Antibody variants against a Collinsella HicA toxin

The target is a HicA family toxin from a type II toxin-antitoxin system in Collinsella.

Target sequence: MPLSYQELIEEIFAHGGTFVRHGRSHDQYASASGEPIWVPRHRGDAPKGLERKVFKQLRLGEQGLRRVK

Starting antibody Fv, with the heavy and light chains each numbered sequentially: VH: EVQLVQSGAEVKKPGESLKISCKGSGYSFTRSWIGWVRQMPGKGLEWMGIIYLRDGTKRYSPSFQGQVTISADKSITTAYLQWSSLKASDTAMYYCARVRMTRGIDYWGQGTLVTVSS VL: DIVMTQTPLSSPVTLGQPASISCRSSQSLYGVGNKNRLSWLQQRPGQPPRLLIYDASTRASGVPDRFSGSGAGTDFTLKISRVEAEDVGVYYCMQYIQIPFTFGGGTKVEIK

Predicted starting complex, target first:
């Protein structure tokens, strides 16, 4: 199931992320380790590439988006 | 439509254990948080902690860390608050709430009154 | 932790007159989605809290327009333009920009 942008932001917070600042078209978050995470301010489903990148930055891997193998 | 229904009032003695529940219905809670709020008699609201239902990740407010356990069973959309050994100072109303970091609080439960006395 | 400070602690008001409640945060609440992540809650006597205002100024569904929220950053205000008997209760601000969430100490609105 694809995540919405809002759901992706909930995952960021769930895994130790924090809001840092607004950019022009993106918001910046920081992972628990301090790595910057950029999320566009959009509605609807987030692109799969973005989901994968963010979950990697949160150290979730693809299991965080799908059933654990 | 969307509801948070809490377990019934409890009367307990100091030293007893207790687990109270908060069941969500009428919508998927998978990517939202359930929070617990304490209100001691005649006092304000205190955020105790929250749990993310998808994976059980939880965060406690500092003053409640180690004092209670928050847990969930996502298969039945239910969050729990539990004490291993109640104290008289735990006498309070306990509310659950559905929270999303992007939207704030959507819904509040009706409250569970916990009375701890000898 | 973000400290939320409400004033006044008590607001006795004549029916039909305005009430104003202030909330100040120790850190900016301007965040996700270009919104100030501040809610106002109402708790009538004997009832659970109820959401009045979210994102600082947006009324929740079913909330009368005599309730309005304003402010940004660290300073926020809830106004009731004409207090009615049903508005008696305690009002709380709450920040939801970061965990742990924190509440103001509450403001009791009562009819004098």
């Amino acid at each position: 199931m694809p995540l919405s942008y809002q759901e992706l932001i909930e995952e960021i917070f769930a895994h130790g992320g924090t809001f840092v600042r607004h950019g022009r078209s993106h918001d910046q978050y920081a992972s628990a380790s301090g790595e910057p995470i950029w999320v566009p301010r959009h509605r609807g489903d987030a692109p799969k590439g973005l989901e994968r990148k963010v979950f990697k930055q949160l150290r979730l891997g693809e299991q965080g988006l799908r059933r654990v193998k | 439509e969307v509801q948070l229904v809490q377990s019934g009032a409890e009367v307990k003695k100091p030293g007893e254990s207790l687990k109270i529940s908060c069941k969500g219905s009428g919508y998927s809670f998978t990517r939202s948080w359930i929070g617990w709020v304490r209100q001691m008699p005649g006092k304000g609201l205190e955020w105790m902690g929250i749990i993310y239902l998808r994976d059980g990740t939880k965060r406690y407010s500092p003053s409640f860390q180690g004092q209670v356990t928050i847990s969930a069973d996502k298969s039945i959309t239910t969050a729990y608050l539990q004490w291993s050994s109640l104290k008289a100072s735990d006498t309070a109303m306990y509310y659950c709430a559905r929270v999303r970091m992007t939207r704030g609080i959507d819904y509040w439960g009706q409250g569970t009154l916990v009375t701890v006395s000898s | 932790d973000i400290v939320m400070t409400q004033t006044p602690l008590s607001s006795p008001v004549t029916l039909g007159q305005p009430a104003s409640i202030s909330c100040r945060s120790s850190q900016s609440l301007y965040g996700v989605g270009n919104k100030n992540r501040l809610s106002w809650l109402q708790q009538r006597p004997g009832q659970p809290p109820r959401l009045l205002i979210y994102d600082a100024s947006t009324r929740a569904s079913g909330v009368p327009d005599r309730f309005s929220g304003s402010g940004a950053g660290t300073d926020f205000t809830l106004k009731i333009s004409r207090v009615e008997a049903e508005d008696v209760g305690v009002y709380y601000c709450m920040q939801y920009i970061q965990i742990p969430f924190t509440f103001g100490g509450g403001t009791k609105v009562e009819i004098k």

The structures here are computed, and each verdict on binding is a prediction from the modeled interface, not a measurement.

1. Does heavy R54L raise, lower or preserve binding to the target? It sharply lowers predicted binding. In the starting design, this CDR-H2 arginine lies against target E11 and forms a salt bridge with it. Leucine has no charge to offer the glutamate, which may explain the loss, though the variant yields no reliable model of the complex to check. The start remains the running best.

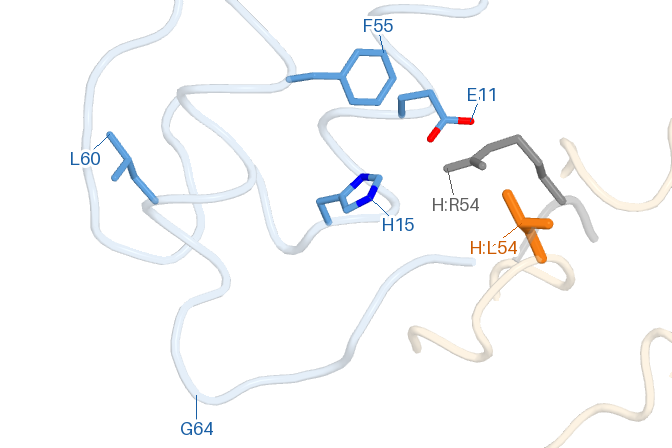
Heavy R54L near target E11, H15 and F55, with the old side chain in gray, the new one in orange and target residues in blue. These views use one predicted model apiece and draw its polar contacts as dashes; the discussion ignores those that don't recur across predictions.

2. Is the light G31L variant expected to keep, gain or lose binding? It is likely to lose a great deal, and the mutation is dropped. This CDR-L1 glycine hydrogen bonds to target H22 through its backbone. With leucine, the antibody cannot be placed with confidence. One plausible reading is that so close a backbone approach leaves no room for a bulky side chain.

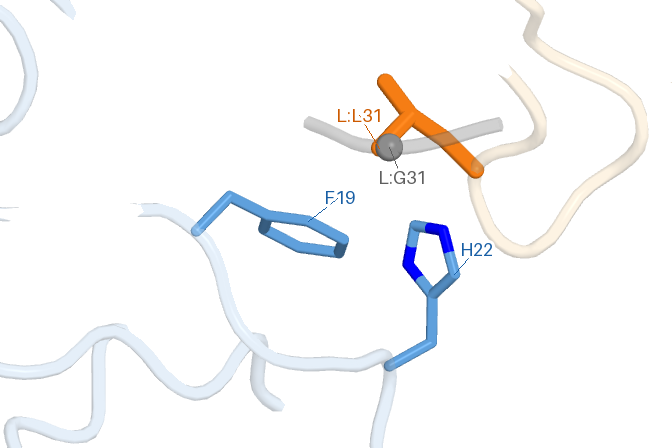
Light G31L, laid onto the earlier design's pose, with target F19 and H22.

3. What is the verdict on light Y30F? Neutral, by prediction. Tyrosine and phenylalanine both rest against target H22, suggesting that the aromatic ring makes the contact and the hydroxyl adds little. The running best keeps its tyrosine.

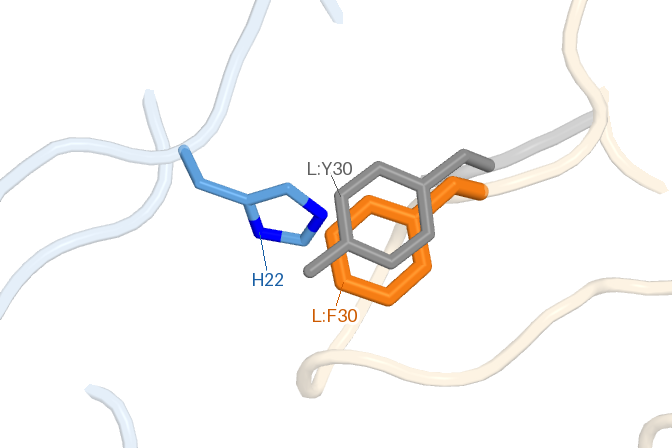
Light Y30F beside target H22.

4. Does light G31N strengthen, weaken or preserve binding? It is predicted to weaken it greatly. Asparagine is polar and tolerates some backbone shapes that glycine favors, yet no dependable pose emerges to show the backbone bond to target H22 surviving. Leucine's greasiness therefore seems unlikely to be the whole problem here. Glycine stays.

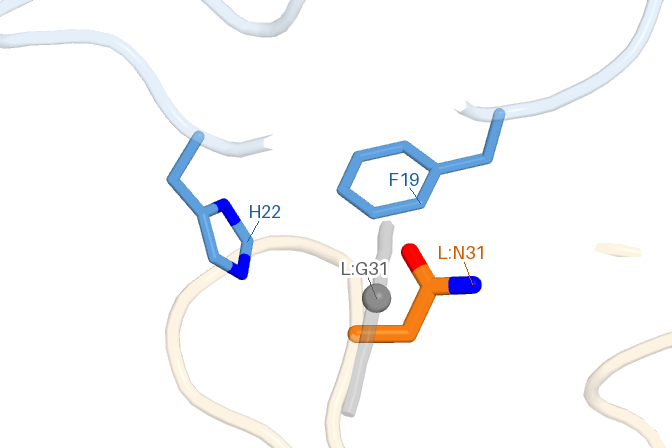
Light G31N with target F19 and H22.

5. Should heavy M101H keep, gain or lose binding? It is likely to lose binding, so methionine stays. In CDR-H3, heavy M101 nestles against target E10 and F13 while its backbone hydrogen bonds to that glutamate. The variant's contacts are uncertain, but a rigid, more polar histidine may fit this surface less well than a flexible nonpolar chain.

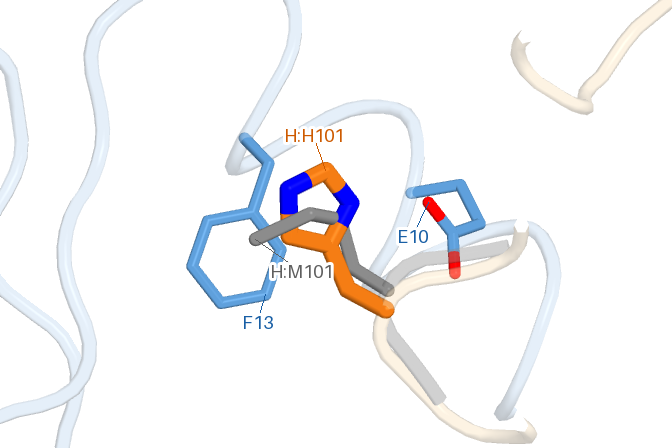
Heavy M101H with target E10 and F13.

6. What is the call on light G31A? Strongly detrimental in the prediction, and the running best is unchanged. Even an added methyl group leaves the complex without a trustworthy pose. Since alanine, asparagine and leucine all fare badly, the backbone approach to target H22 probably depends on glycine's small size or its conformational freedom.

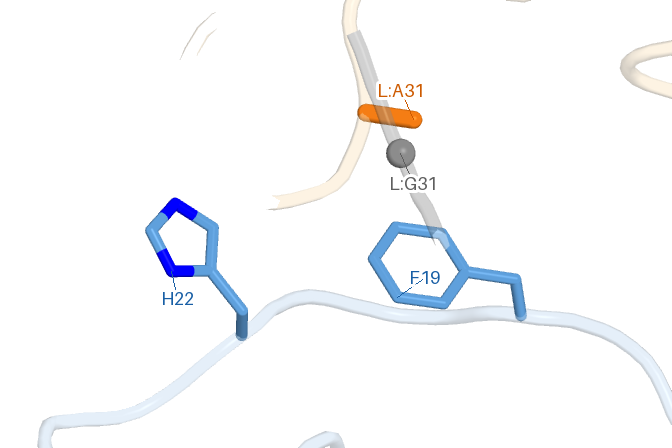
Light G31A with target F19 and H22.

7. Does heavy D55Y raise, lower or preserve binding? It raises predicted binding and joins the running best. The aspartate hydrogen bonds to target H15 but puts a negative charge near target E11. Tyrosine instead hydrogen bonds to that glutamate and lies across target E11, A14 and H15. Heavy T57 also gains a hydrogen bond to the backbone of target A14, while heavy R54 loses its packing against target E11, as does light V32 against target F13. Replacing charge repulsion with a broad, neutral contact seems to outweigh those losses.

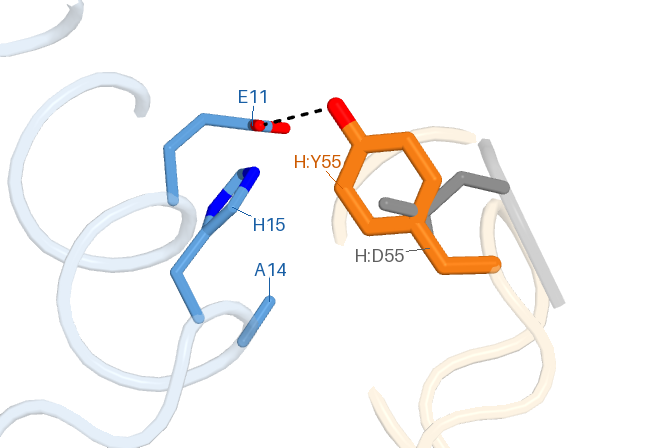
Heavy D55Y with target E11, A14 and H15.

8. Is the heavy R100K variant expected to keep, gain or lose binding? It is likely to keep it. In the running best, the arginine only grazes target E10, and lysine does the same. The swap preserves the positive charge at a marginal contact, which may be why it matters so little. Arginine is retained.

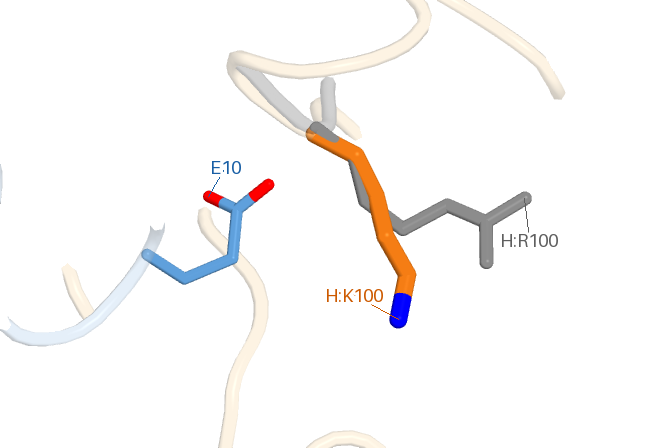
Heavy R100K beside target E10.

9. What is the verdict on heavy Y52I? Highly detrimental to predicted binding, so it is set aside. This CDR-H2 tyrosine hydrogen bonds to target E11 and sits against target A14. Isoleucine gives no reliable pose. It is nonpolar and branched close to the backbone, so it presumably cannot stand in for a flat ring tipped with a hydroxyl.

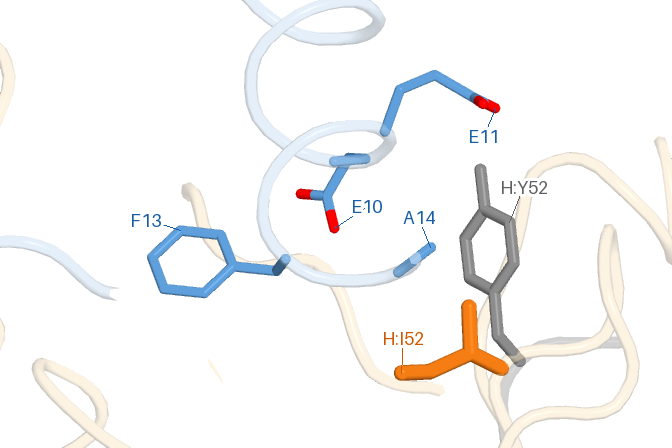
Heavy Y52I, laid onto the earlier design's pose, with target E10, E11, F13 and A14.

10. Does light G33Q increase, reduce or preserve binding? It increases modeled binding and is carried forward alongside heavy D55Y. Glycine offers only a backbone hydrogen bond to target D27. Glutamine keeps that bond, leans on target I9, and hydrogen bonds to target Q6 and the backbone of target H42. Light V32 also regains its contact with target F13. This position appears to have room for a long polar side chain that reaches partners glycine cannot.

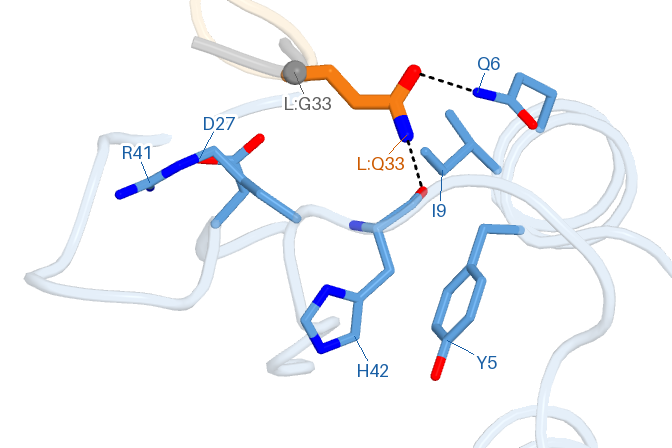
Light G33Q with target Q6, I9, D27 and H42.

11. Would light N34T keep, gain or lose binding? It is expected to keep it, and the running best retains asparagine. That residue hydrogen bonds to target H22 and touches target R41, whereas threonine simply packs against both. Elsewhere, heavy R59 gains a hydrogen bond to the backbone of target F13, and light Q33 loses its bond to the backbone of target H42. The changes seem roughly to cancel.

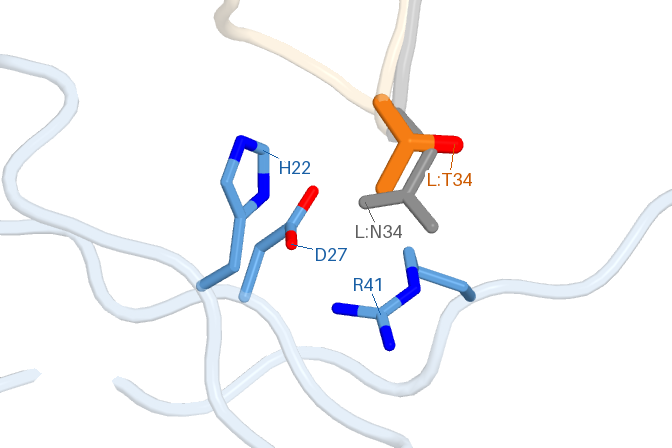
Light N34T with target H22, D27 and R41.

12. How does heavy Y52D fare? It is predicted to be severely detrimental, and tyrosine stays. The tyrosine hydrogen bonds to target E11 and covers both it and target A14, while the variant has no convincing pose. Aspartate may repel the glutamate, but uncharged isoleucine also does badly, so losing the ring and its hydroxyl is the likelier shared cause.

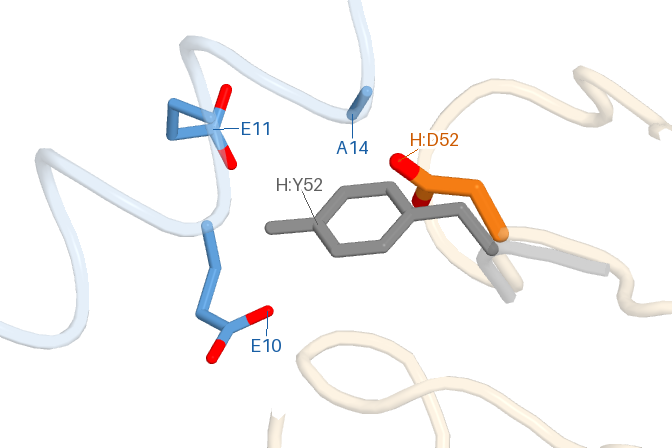
Heavy Y52D, laid onto the earlier design's pose, with target E10, E11 and A14.

13. Does light N34I raise, lower or preserve binding? It lowers predicted binding and is not adopted. Isoleucine still touches target R41, but asparagine's hydrogen bond to target H22 disappears without the replacement packing that threonine provides. A small polar residue may suit these polar neighbors better than a larger hydrophobic one.

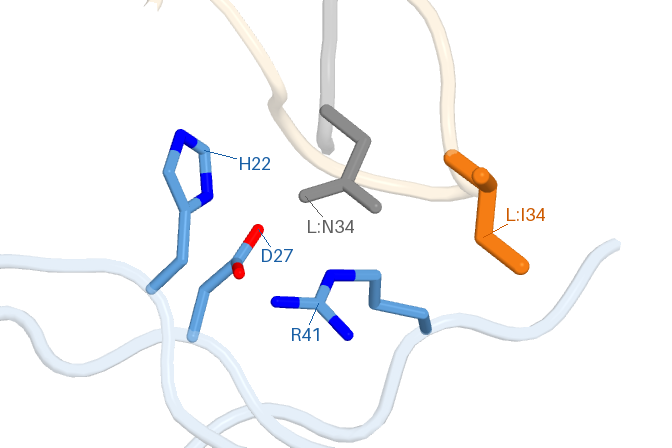
Light N34I with target H22, D27 and R41.

14. Is the light V32G variant expected to keep, gain or lose binding? It is likely to gain binding, and it becomes the running best. Valine presses against target I9, F13 and F19, while glycine merely brushes target F19, D27 and Y29. Light Q33 also loses its hydrogen bonds to target Q6 and H42, and light N34 loses its bond to target H22. These contacts do not explain the gain. Glycine might relieve strain in the loop, but that is conjecture.

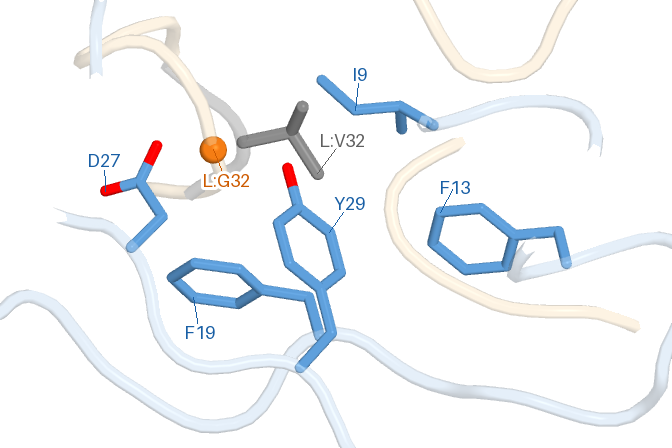
Light V32G with target I9, F13, F19, D27 and Y29.

15. What is the verdict on heavy R54K? Neutral for computed binding. In the running best, the arginine has only a glancing contact with target E11. Lysine forms a salt bridge with that residue yet brings no clear benefit, perhaps because pairing charges costs them favorable contact with water. Arginine stays.

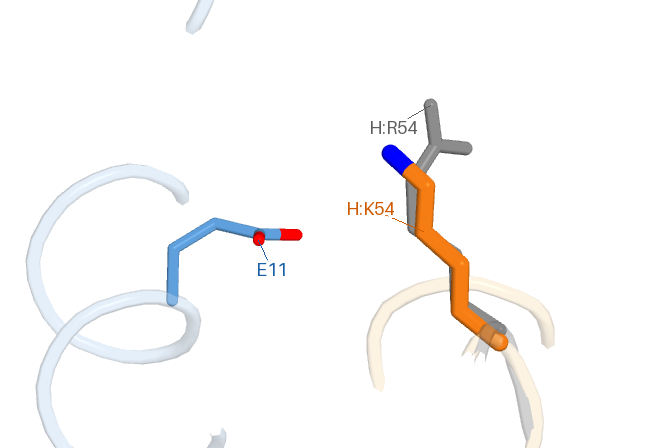
Heavy R54K beside target E11.

The best design overall is variant 14, which combines heavy D55Y, light G33Q and light V32G. It is predicted to bind far better than the start, and its interface is modeled with confidence.

Final sequence: VH: EVQLVQSGAEVKKPGESLKISCKGSGYSFTRSWIGWVRQMPGKGLEWMGIIYLRYGTKRYSPSFQGQVTISADKSITTAYLQWSSLKASDTAMYYCARVRMTRGIDYWGQGTLVTVSS VL: DIVMTQTPLSSPVTLGQPASISCRSSQSLYGGQNKNRLSWLQQRPGQPPRLLIYDASTRASGVPDRFSGSGAGTDFTLKISRVEAEDVGVYYCMQYIQIPFTFGGGTKVEIK

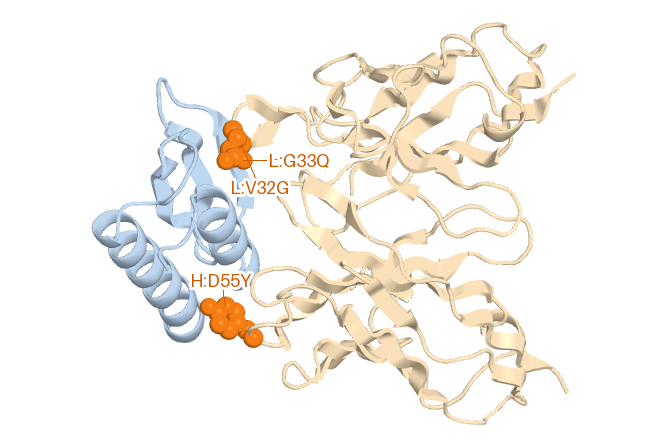
The whole final complex, with the target in pale blue, the antibody in pale orange and the side chains that differ from the start as orange spheres.

The predictions favor a heavy chain that covers the target's acidic helical face around E10 and E11. Heavy R31 supplies a positive charge for target E11, while tyrosines at heavy 52 and 55 hydrogen bond to that glutamate and rest on target A14. Target E10 takes hydrogen bonds from heavy W33, heavy T102 and the CDR-H3 backbone. Beside it, target F13 meets the aromatic ring of heavy W33 and the flexible methionine at heavy 101.

On the light chain, they favor a CDR-L1 that brings its backbone close to target H22 and D27. That means an aromatic ring at light 30, glycines at light 31 and 32, and glutamine at light 33, which in the final design keeps its packing against target I9 and its backbone bond to target D27. A small polar residue is preferred at light 34.

Conservative swaps at light 30, heavy 54 and heavy 100 make little predicted difference. The choices to avoid are a side chain at light 31, loss of the tyrosine at heavy 52, a negative charge beside target E11, histidine at heavy 101 and isoleucine at light 34. Leucine at heavy 54 is also disfavored, though it is tried only while heavy 55 is still aspartate.